# Minibinder edits against a Flavobacteriales lipocalin-like protein

The starting binder covered a patch of strands and loops on a lipocalin-like domain-containing protein from Flavobacteriales, a surface of aromatic and aliphatic side chains with a few charged neighbors. All structures and changes in binding described here were computed, not measured.

Target sequence: MKNFFKKFRLFLLLVTVISFTNCEDSNEVVSSELTIQQKVALLEESQWLLKGFEDRVMHTFKDSKQFTYYGTNNVFEENPIPGALNFTIEGNLITIDYNFGNINSYELTFSCNNSIVEFSQNGAVVKTLYKRGSNFQQCL

Starting binder, a 90-residue helical design: MDDKEIVSKKFKVAHKISGKDFKKVAELLEKYGDEHQGIQVALQMYFLFKAKKASEEQIEGLKSFIKALKDKTENKAKKEFLESMLKKLE

Predicted structure:
Amino acid sequence: MKNFFKKFRLFLLLVTVISFTNCEDSNEVVSSELTIQQKVALLEESQWLLKGFEDRVMHTFKDSKQFTYYGTNNVFEENPIPGALNFTIEGNLITIDYNFGNINSYELTFSCNNSIVEFSQNGAVVKTLYKRGSNFQQCL
Amino acid sequence: MDDKEIVSKKFKVAHKISGKDFKKVAELLEKYGDEHQGIQVALQMYFLFKAKKASEEQIEGLKSFIKALKDKTENKAKKEFLESMLKKLE
């Protein structure tokens, strides 16, 4: 009797461990499976270089605002420019207010270990940011 | 309808803004905005026009707008950035 219950408890523990291990793949979420809140959190954690202007324009995201820093030869000014852009989350989109009624919503797609983010409208990539200090070049 | 509302309506369809509209937008941004707003608008339009294959008229309008912004600023980094945008539009 006691040996049977010990073997049964050990079997249940092994099944439980296997089940958690099998579910771990869902916890190692690929960028395409992230919620918009998780995507915005990724934006907020880093400095972002603008594709095509990597040495001249950097963005940060903080307190529901997109900040812009100008640079020369990849040396960025200490302070952002005045007039940071307000952003919100609307459904699964980030919405950025460019002022004067110029409001644009984007789908965010992360790739390359979250070092590349594409801002898309209706399936078309509008702009791309690169995580500063990452090896994003290996995925280009 | 005031000038700000006219600009607002045009930006809701920003990828369709004509070259004539850019001159008006530049005037209204000078009157009611600042150079940083003008530069951020130019940058947004640059990417939208590239993504949506804007017409030659739209590209020329955007180039004129960027040139006007470049001529007004005394900041070297901003001038170089705006010049970089112009070169990528050529």
């Amino acid at each position: 009797m006691k040996n049977f219950f010990k073997k049964f408890r050990l079997f249940l523990l092994l099944v439980t461990v296997i089940s958690f291990t099998n579910c771990e793949d869902s916890n190692e979420v690929v960028s395409s499976e992230l919620t918009i809140q998780q995507k915005v959190a990724l934006l907020e954690e880093s400095q972002w270089l603008l594709k095509g202007f990597e040495d001249r324009v950097m963005h940060t995201f903080k307190d529901s605002k997109q900040f812009t820093y100008y640079g020369t030869n990849n040396v960025f000014e200490e302070n952002p420019i005045p007039g940071a852009l307000n952003f919100t989350i609307e459904g699964n989109l980030i919405t950025i207010d460019y002022n004067f009624g110029n409001i644009n919503s984007y789908e965010l797609t992360f790739s390359c270990n979250n070092s590349i983010v594409e801002f898309s409208q209706n399936g078309a990539v509008v702009k791309t940011l690169y995580k500063r200090g990452s090896n994003f070049q290996q995925c280009l | 309808m005031d000038d700000k509302e006219i600009v607002s309506k045009k930006f809701k369809v920003a990828h369709k803004i004509s070259g004539k509209d850019f001159k008006k937008v530049a005037e209204l941004l000078e009157k009611y905005g600042d150079e940083h707003q003008g530069i951020q608008v130019a940058l947004q339009m640059y990417f939208l026009f590239k993504a949506k294959k804007a017409s030659e008229e739209q590209i020329e309008g955007l180039k004129s707008f960027i040139k006007a912004l470049k001529d007004k600023t005394e900041n070297k980094a901003k001038k170089e950035f705006l010049e970089s945008m112009l070169k990528k539009l050529e």

A script chose the edits, and each variant was built on and compared with the current lead, the best design up to that point.

## Around target Ile81, Phe100 and Arg56

H36N replaced a histidine in binder helix 3 that lay against target Ile81 and Pro82. It was predicted to make binding stronger and became the current lead. Asn36 kept only the Ile81 contact, so a compact polar side chain may suit this loop better than a ring.

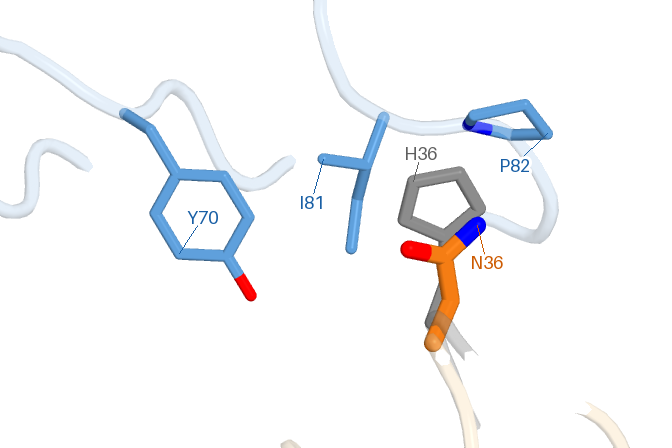
H36N beside target Tyr70, Ile81 and Pro82, with the old side chain gray, the new one orange and target residues blue. Throughout, dashed lines are the polar contacts of just the one model drawn; the text counts only contacts that most of the models share.

G33I+A51W enlarged a loop glycine that grazed target Phe100 and a helix 3 alanine that grazed target Val125 and Val126. Grafting the pair onto the current lead greatly loosened its predicted grip. Ile33 met Phe100 and Trp51 met target Ala124 and Val126, but binder Phe47 lost Val126. The added bulk may have displaced existing packing.

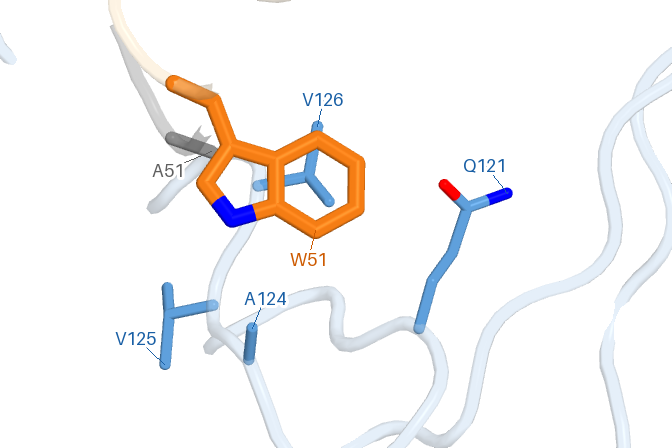
A51W with target Gln121, Ala124, Val125 and Val126.

Q37K+E80D changed a glutamine resting on target Phe100 and a helix 5 glutamate salt-bridged to target Arg56. The variant was computed to reduce affinity. Lys37 still touched Phe100, while Asp80 scarcely reached Arg56, making the lost bridge a plausible cause.

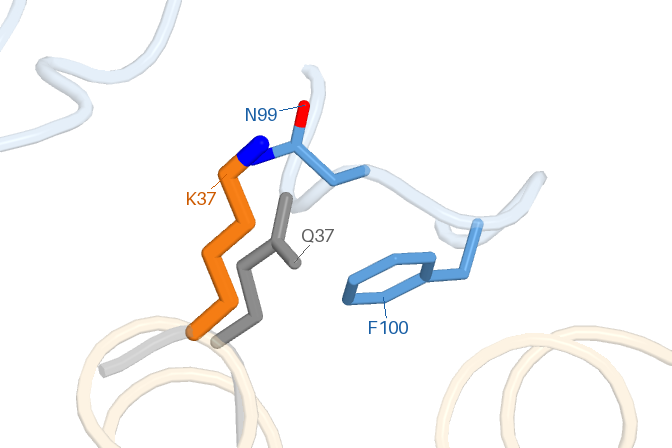
Q37K with target Asn99 and Phe100.

G38F+S84D altered a helix 3 glycine with no lasting target contact and a helix 5 serine against target Phe53 and Arg56. The pair strengthened predicted binding and was carried forward. Phe38 reached target Phe100, and Asp84 added a salt bridge to Arg56 despite the like charge of nearby target Asp55. Either gain could account for the result.

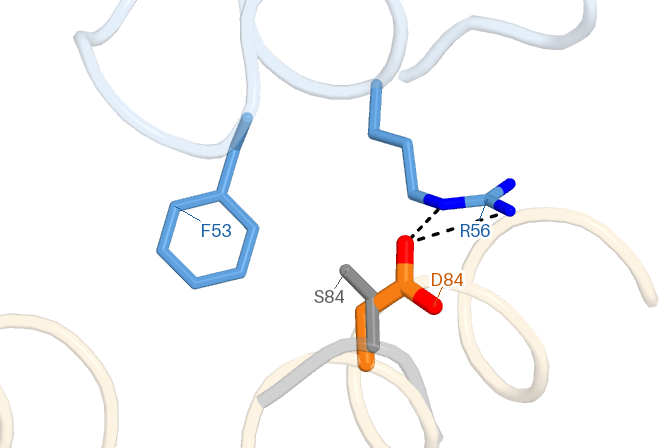
S84D with target Phe53 and Arg56.

Q40A trimmed a helix 3 glutamine that touched target Ile81 and Leu85 and hydrogen-bonded to the backbone of target Gly83. The current lead's modelled grip loosened. Ala40 retained only Leu85, suggesting that glutamine's reach and amide mattered in this pose.

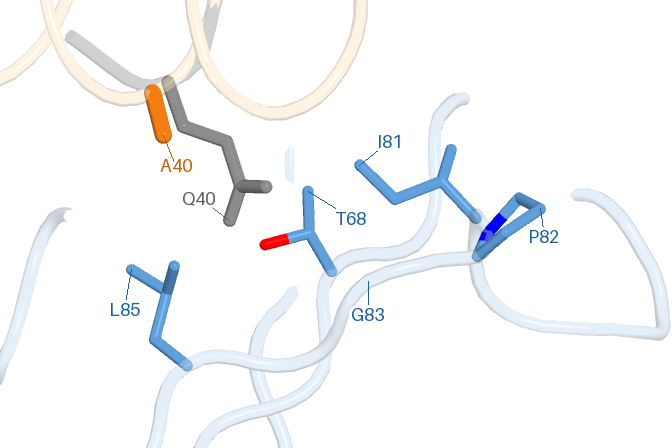
Q40A with target Thr68, Ile81, Pro82, Gly83 and Leu85.

E80D, now alone, shortened the acid paired with target Arg56. In the modelled complex it was an affinity-reducing edit. Asp80 again hardly met the arginine, so the same charge on a shorter arm apparently could not hold the bridge.

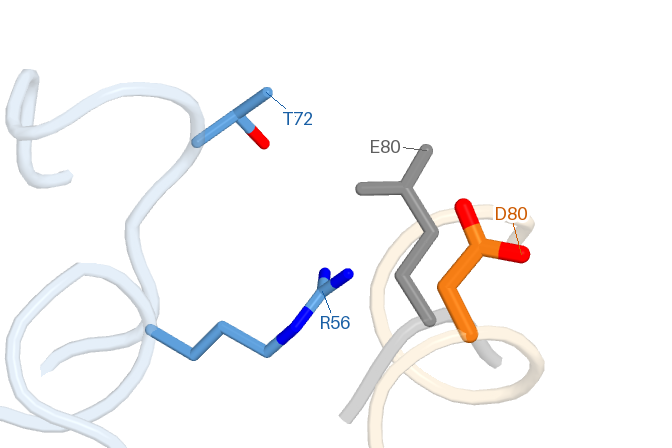
E80D with target Arg56 and Thr72.

## Helix 3 and the surrounding surface

N36Y put a large ring in place of the asparagine touching target Ile81. It made predicted binding much weaker. Tyr36 spread across target Tyr70, Ile81 and Pro82, and the wider contact does not explain the loss. As with histidine, a ring may fit poorly here.

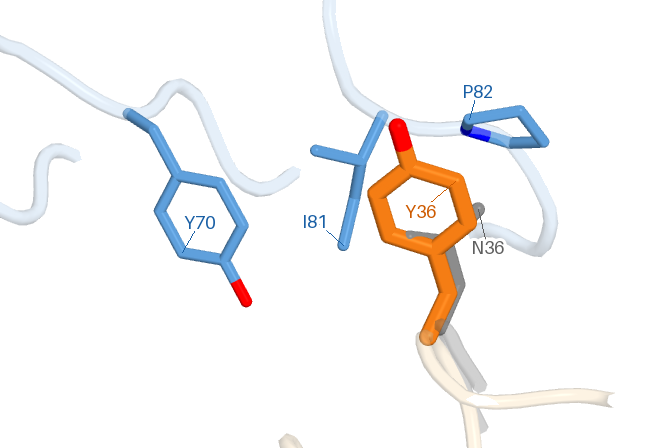
N36Y with target Tyr70, Ile81 and Pro82.

I39F+Q44K changed an isoleucine that brushed target Tyr70 and a glutamine that lay on target Tyr98 and hydrogen-bonded to target Asn102. The computed grip loosened sharply. Phe39 met target Tyr70 and Ile81, and Lys44 bonded to target Asn102 and Asn104 but left Tyr98. Binder Gln40 lost Ile81 and its backbone bond, perhaps crowded out by the new ring.

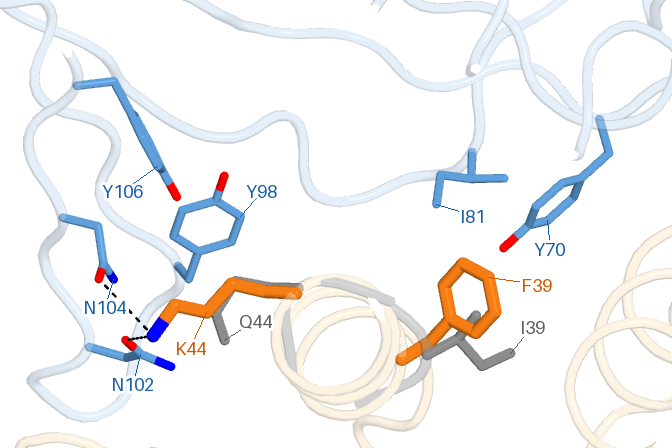
Q44K and I39F with target Tyr70, Ile81, Tyr98, Asn102, Asn104 and Tyr106.

V7L+N36P replaced a helix 1 valine on target Phe100 and the asparagine on target Ile81. The variant was predicted to cut affinity heavily. The binder took a different pose, with Leu7 off the target and Pro36 only skimming target Tyr98 and Tyr106. Proline lacks a backbone NH and may have disturbed helix 3, though it was not tested alone.

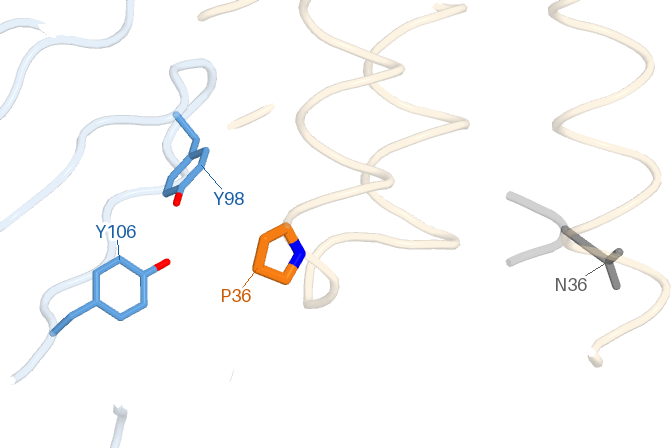
N36P with target Tyr98 and Tyr106, the old binder laid onto the new pose.

Q40D+A51W changed the glutamine bonded to target Gly83 and the alanine now against target Val126. Predicted binding was weaker. Asp40 lost the bond and barely reached target Leu85, while Trp51 met target Ala124. Binder Phe47 lost Val126, as in the earlier Trp51 variant, so both edits may have contributed.

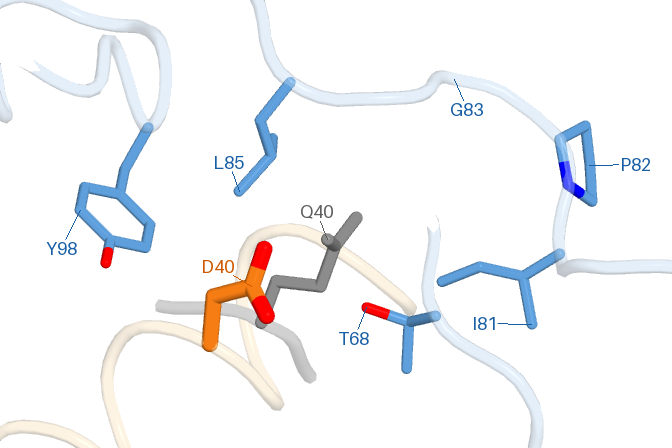
Q40D with target Thr68, Ile81, Pro82, Gly83, Leu85 and Tyr98.

L48M exchanged a leucine in light contact with target Gln121 and Val126. Adding it to the current lead loosened the expected grip. Met48 sat more fully against both, so the contacts offer no explanation.

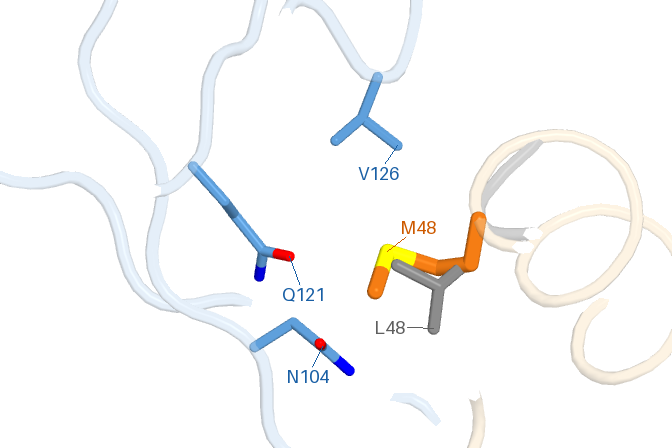
L48M with target Asn104, Gln121 and Val126.

F47Y+D84R altered the ring lying among target Leu50, Phe53, Val126 and Lys127 and the aspartate bridged to target Arg56. The pair was strongly affinity-reducing in the model. Tyr47 kept its neighbors and added a hydrogen bond to the backbone of target Lys51. Arg84 paired with target Asp55 but set a positive charge beside Arg56. Repulsion is a likely cost, although burying the hydroxyl could be another.

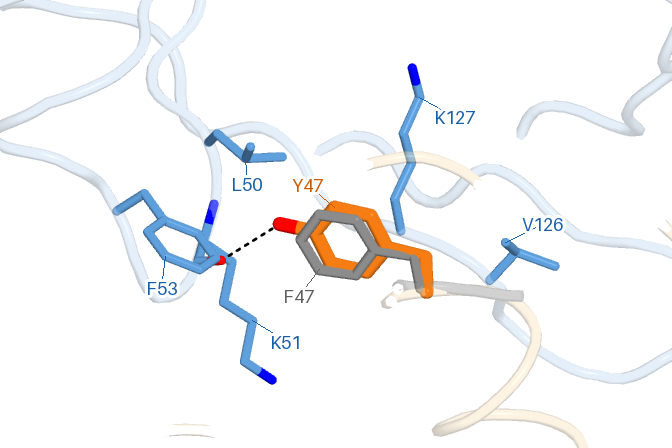
F47Y with target Leu50, Lys51, Phe53, Val126 and Lys127.

Q40I put a branched hydrocarbon where glutamine touched target Ile81 and Leu85 and bonded to target Gly83. It made computed binding far weaker. Ile40 kept the nonpolar contacts and added target Tyr98 but could not hydrogen-bond. Extra packing apparently did not replace the amide in this pose.

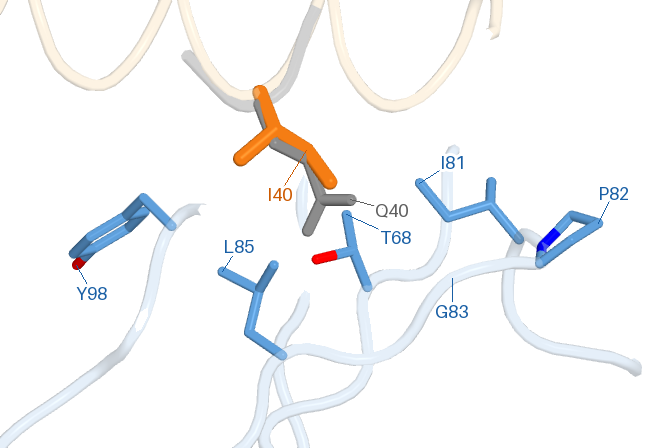
Q40I with target Thr68, Ile81, Pro82, Gly83, Leu85 and Tyr98.

## The rim and the patch around target Phe53

K52S+E80K changed a loop lysine that grazed target Gln121 and Asn122 and the glutamate bridged to target Arg56. The predicted grip became much looser. Ser52 made no stable contact, and Lys80 lay against Arg56. Trading attraction for repulsion probably hurt, consistent with E80D.

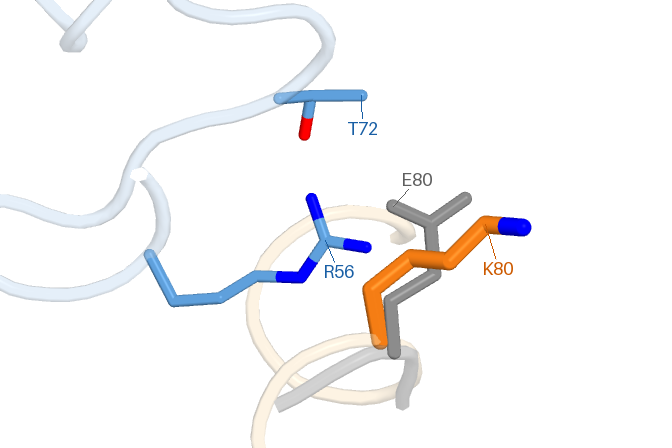
E80K with target Arg56 and Thr72.

F11L removed a helix 1 ring that touched target Asn102. It was roughly neutral for predicted affinity and was not kept. Leu11 had no steady partner, but the pose shifted, bringing binder Leu28 and Tyr32 onto target Phe100 while binder Gln40 lost its backbone bond. Gains and losses may have cancelled.

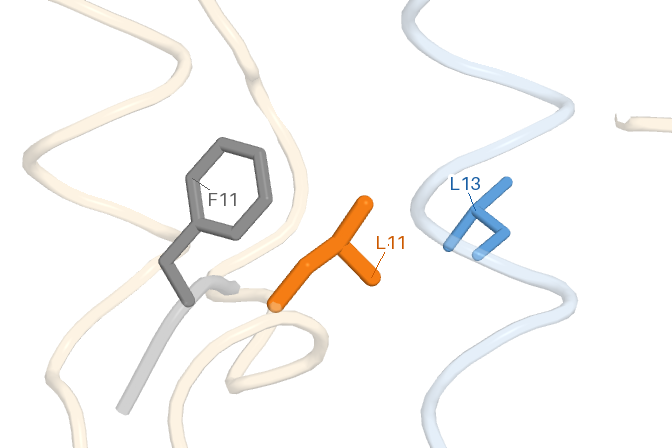
F11L with target Leu13, the old binder laid onto the new pose.

Y46F+A51R took the hydroxyl off a tyrosine against target Phe53 and lengthened the alanine on target Val126. The pair made predicted binding stronger and became the current lead. Both residues kept their partners as the pose shifted. Binder Tyr32 gained target Phe100, binder Asn75 bonded to target Glu77, and binder Gln40 traded its contacts for target Tyr98. The gain may reflect this reseating and cannot be assigned to one edit.

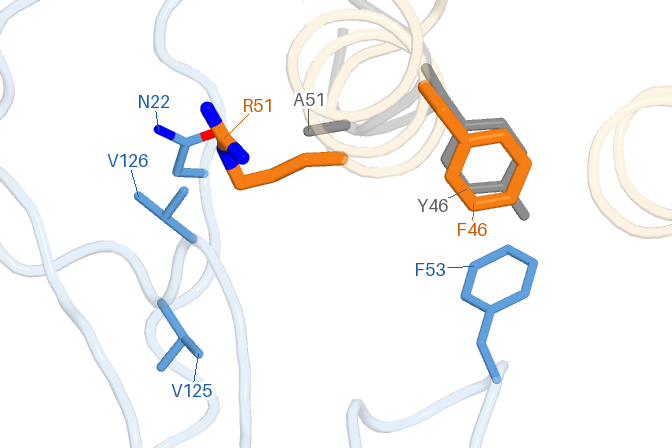
A51R and Y46F with target Asn22, Phe53, Val125 and Val126, the old binder laid onto the new pose.

E56K reversed the charge of a helix 4 residue with no steady target partner. It left the modelled grip about the same and was set aside. The pose shifted, but Lys56 also stayed clear of the target, which probably made its charge unimportant.

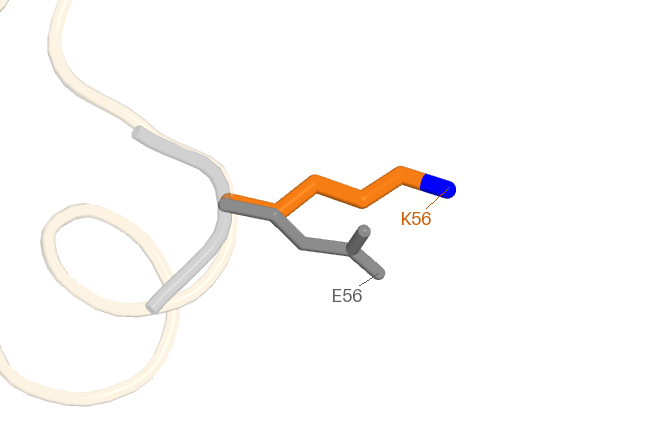
E56K, with no target residue close enough to be drawn.

Q40E+F47S changed the glutamine now on target Tyr98 and the ring on target Leu50 and Phe53. The variant was close to affinity-neutral in the prediction and was not adopted. Glu40 stayed on Tyr98, and Ser47 swapped the ring's packing for a hydrogen bond to the backbone of target Val126. That bond may have compensated, and position 40 no longer had its own backbone bond to lose.

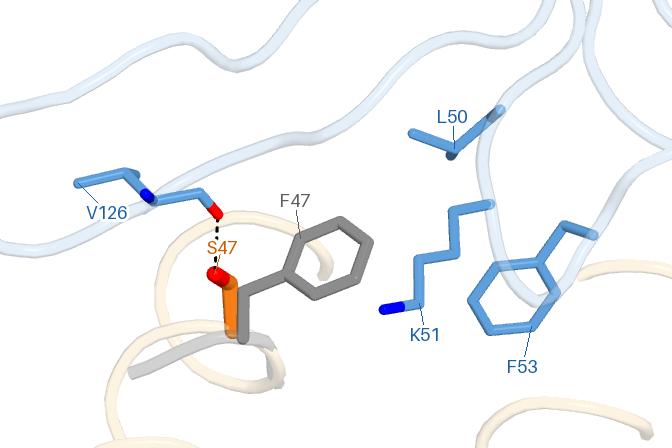
F47S with target Leu50, Lys51, Phe53 and Val126.

## The resulting interface

The best design carried H36N+G38F+Y46F+A51R+S84D. It was predicted to bind far better than the start, with a confidently modelled interface.

Final binder: MDDKEIVSKKFKVAHKISGKDFKKVAELLEKYGDENQFIQVALQMFFLFKRKKASEEQIEGLKSFIKALKDKTENKAKKEFLEDMLKKLE

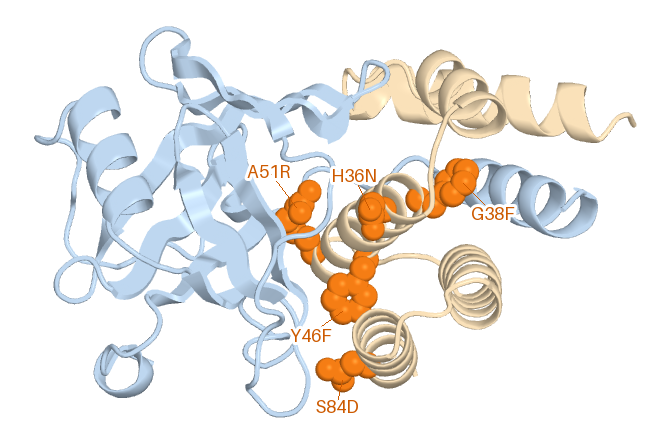
The whole final complex, with the target pale blue, the binder pale orange and side chains that differ from the start as orange spheres.

In this model, binder Phe46, Phe47, Phe81 and Met85 gathered around target Phe53, and binder Leu28, Leu29, Tyr32 and Gln37 around target Phe100. The target's N-terminal helix also took part: its Phe4, Phe8 and Phe11 met binder Phe65, the first two also met binder Phe38, and its Arg9 paired with binder Glu30. No variant isolated the contribution of that helix.

The predictions favored mostly nonpolar cover for these target phenylalanines and acids facing target Arg56, with a full-length glutamate at binder position 80 and, less certainly, aspartate at 84. They favored a small polar asparagine at binder 36, and glutamine at 40 while it could reach the backbone of target Gly83. Binder Phe38, Phe46 and Arg51 were supported only within pairs, and the ring at 47 was replaceable in one paired variant.

The predictions argued against tyrosine at binder 36 and methionine at 48. On evidence from paired edits, they also disfavored proline at 36, tryptophan at 51 and positive charge beside target Arg56. Added contact alone was a poor guide, since several larger side chains touched more of the target while predicted binding fell.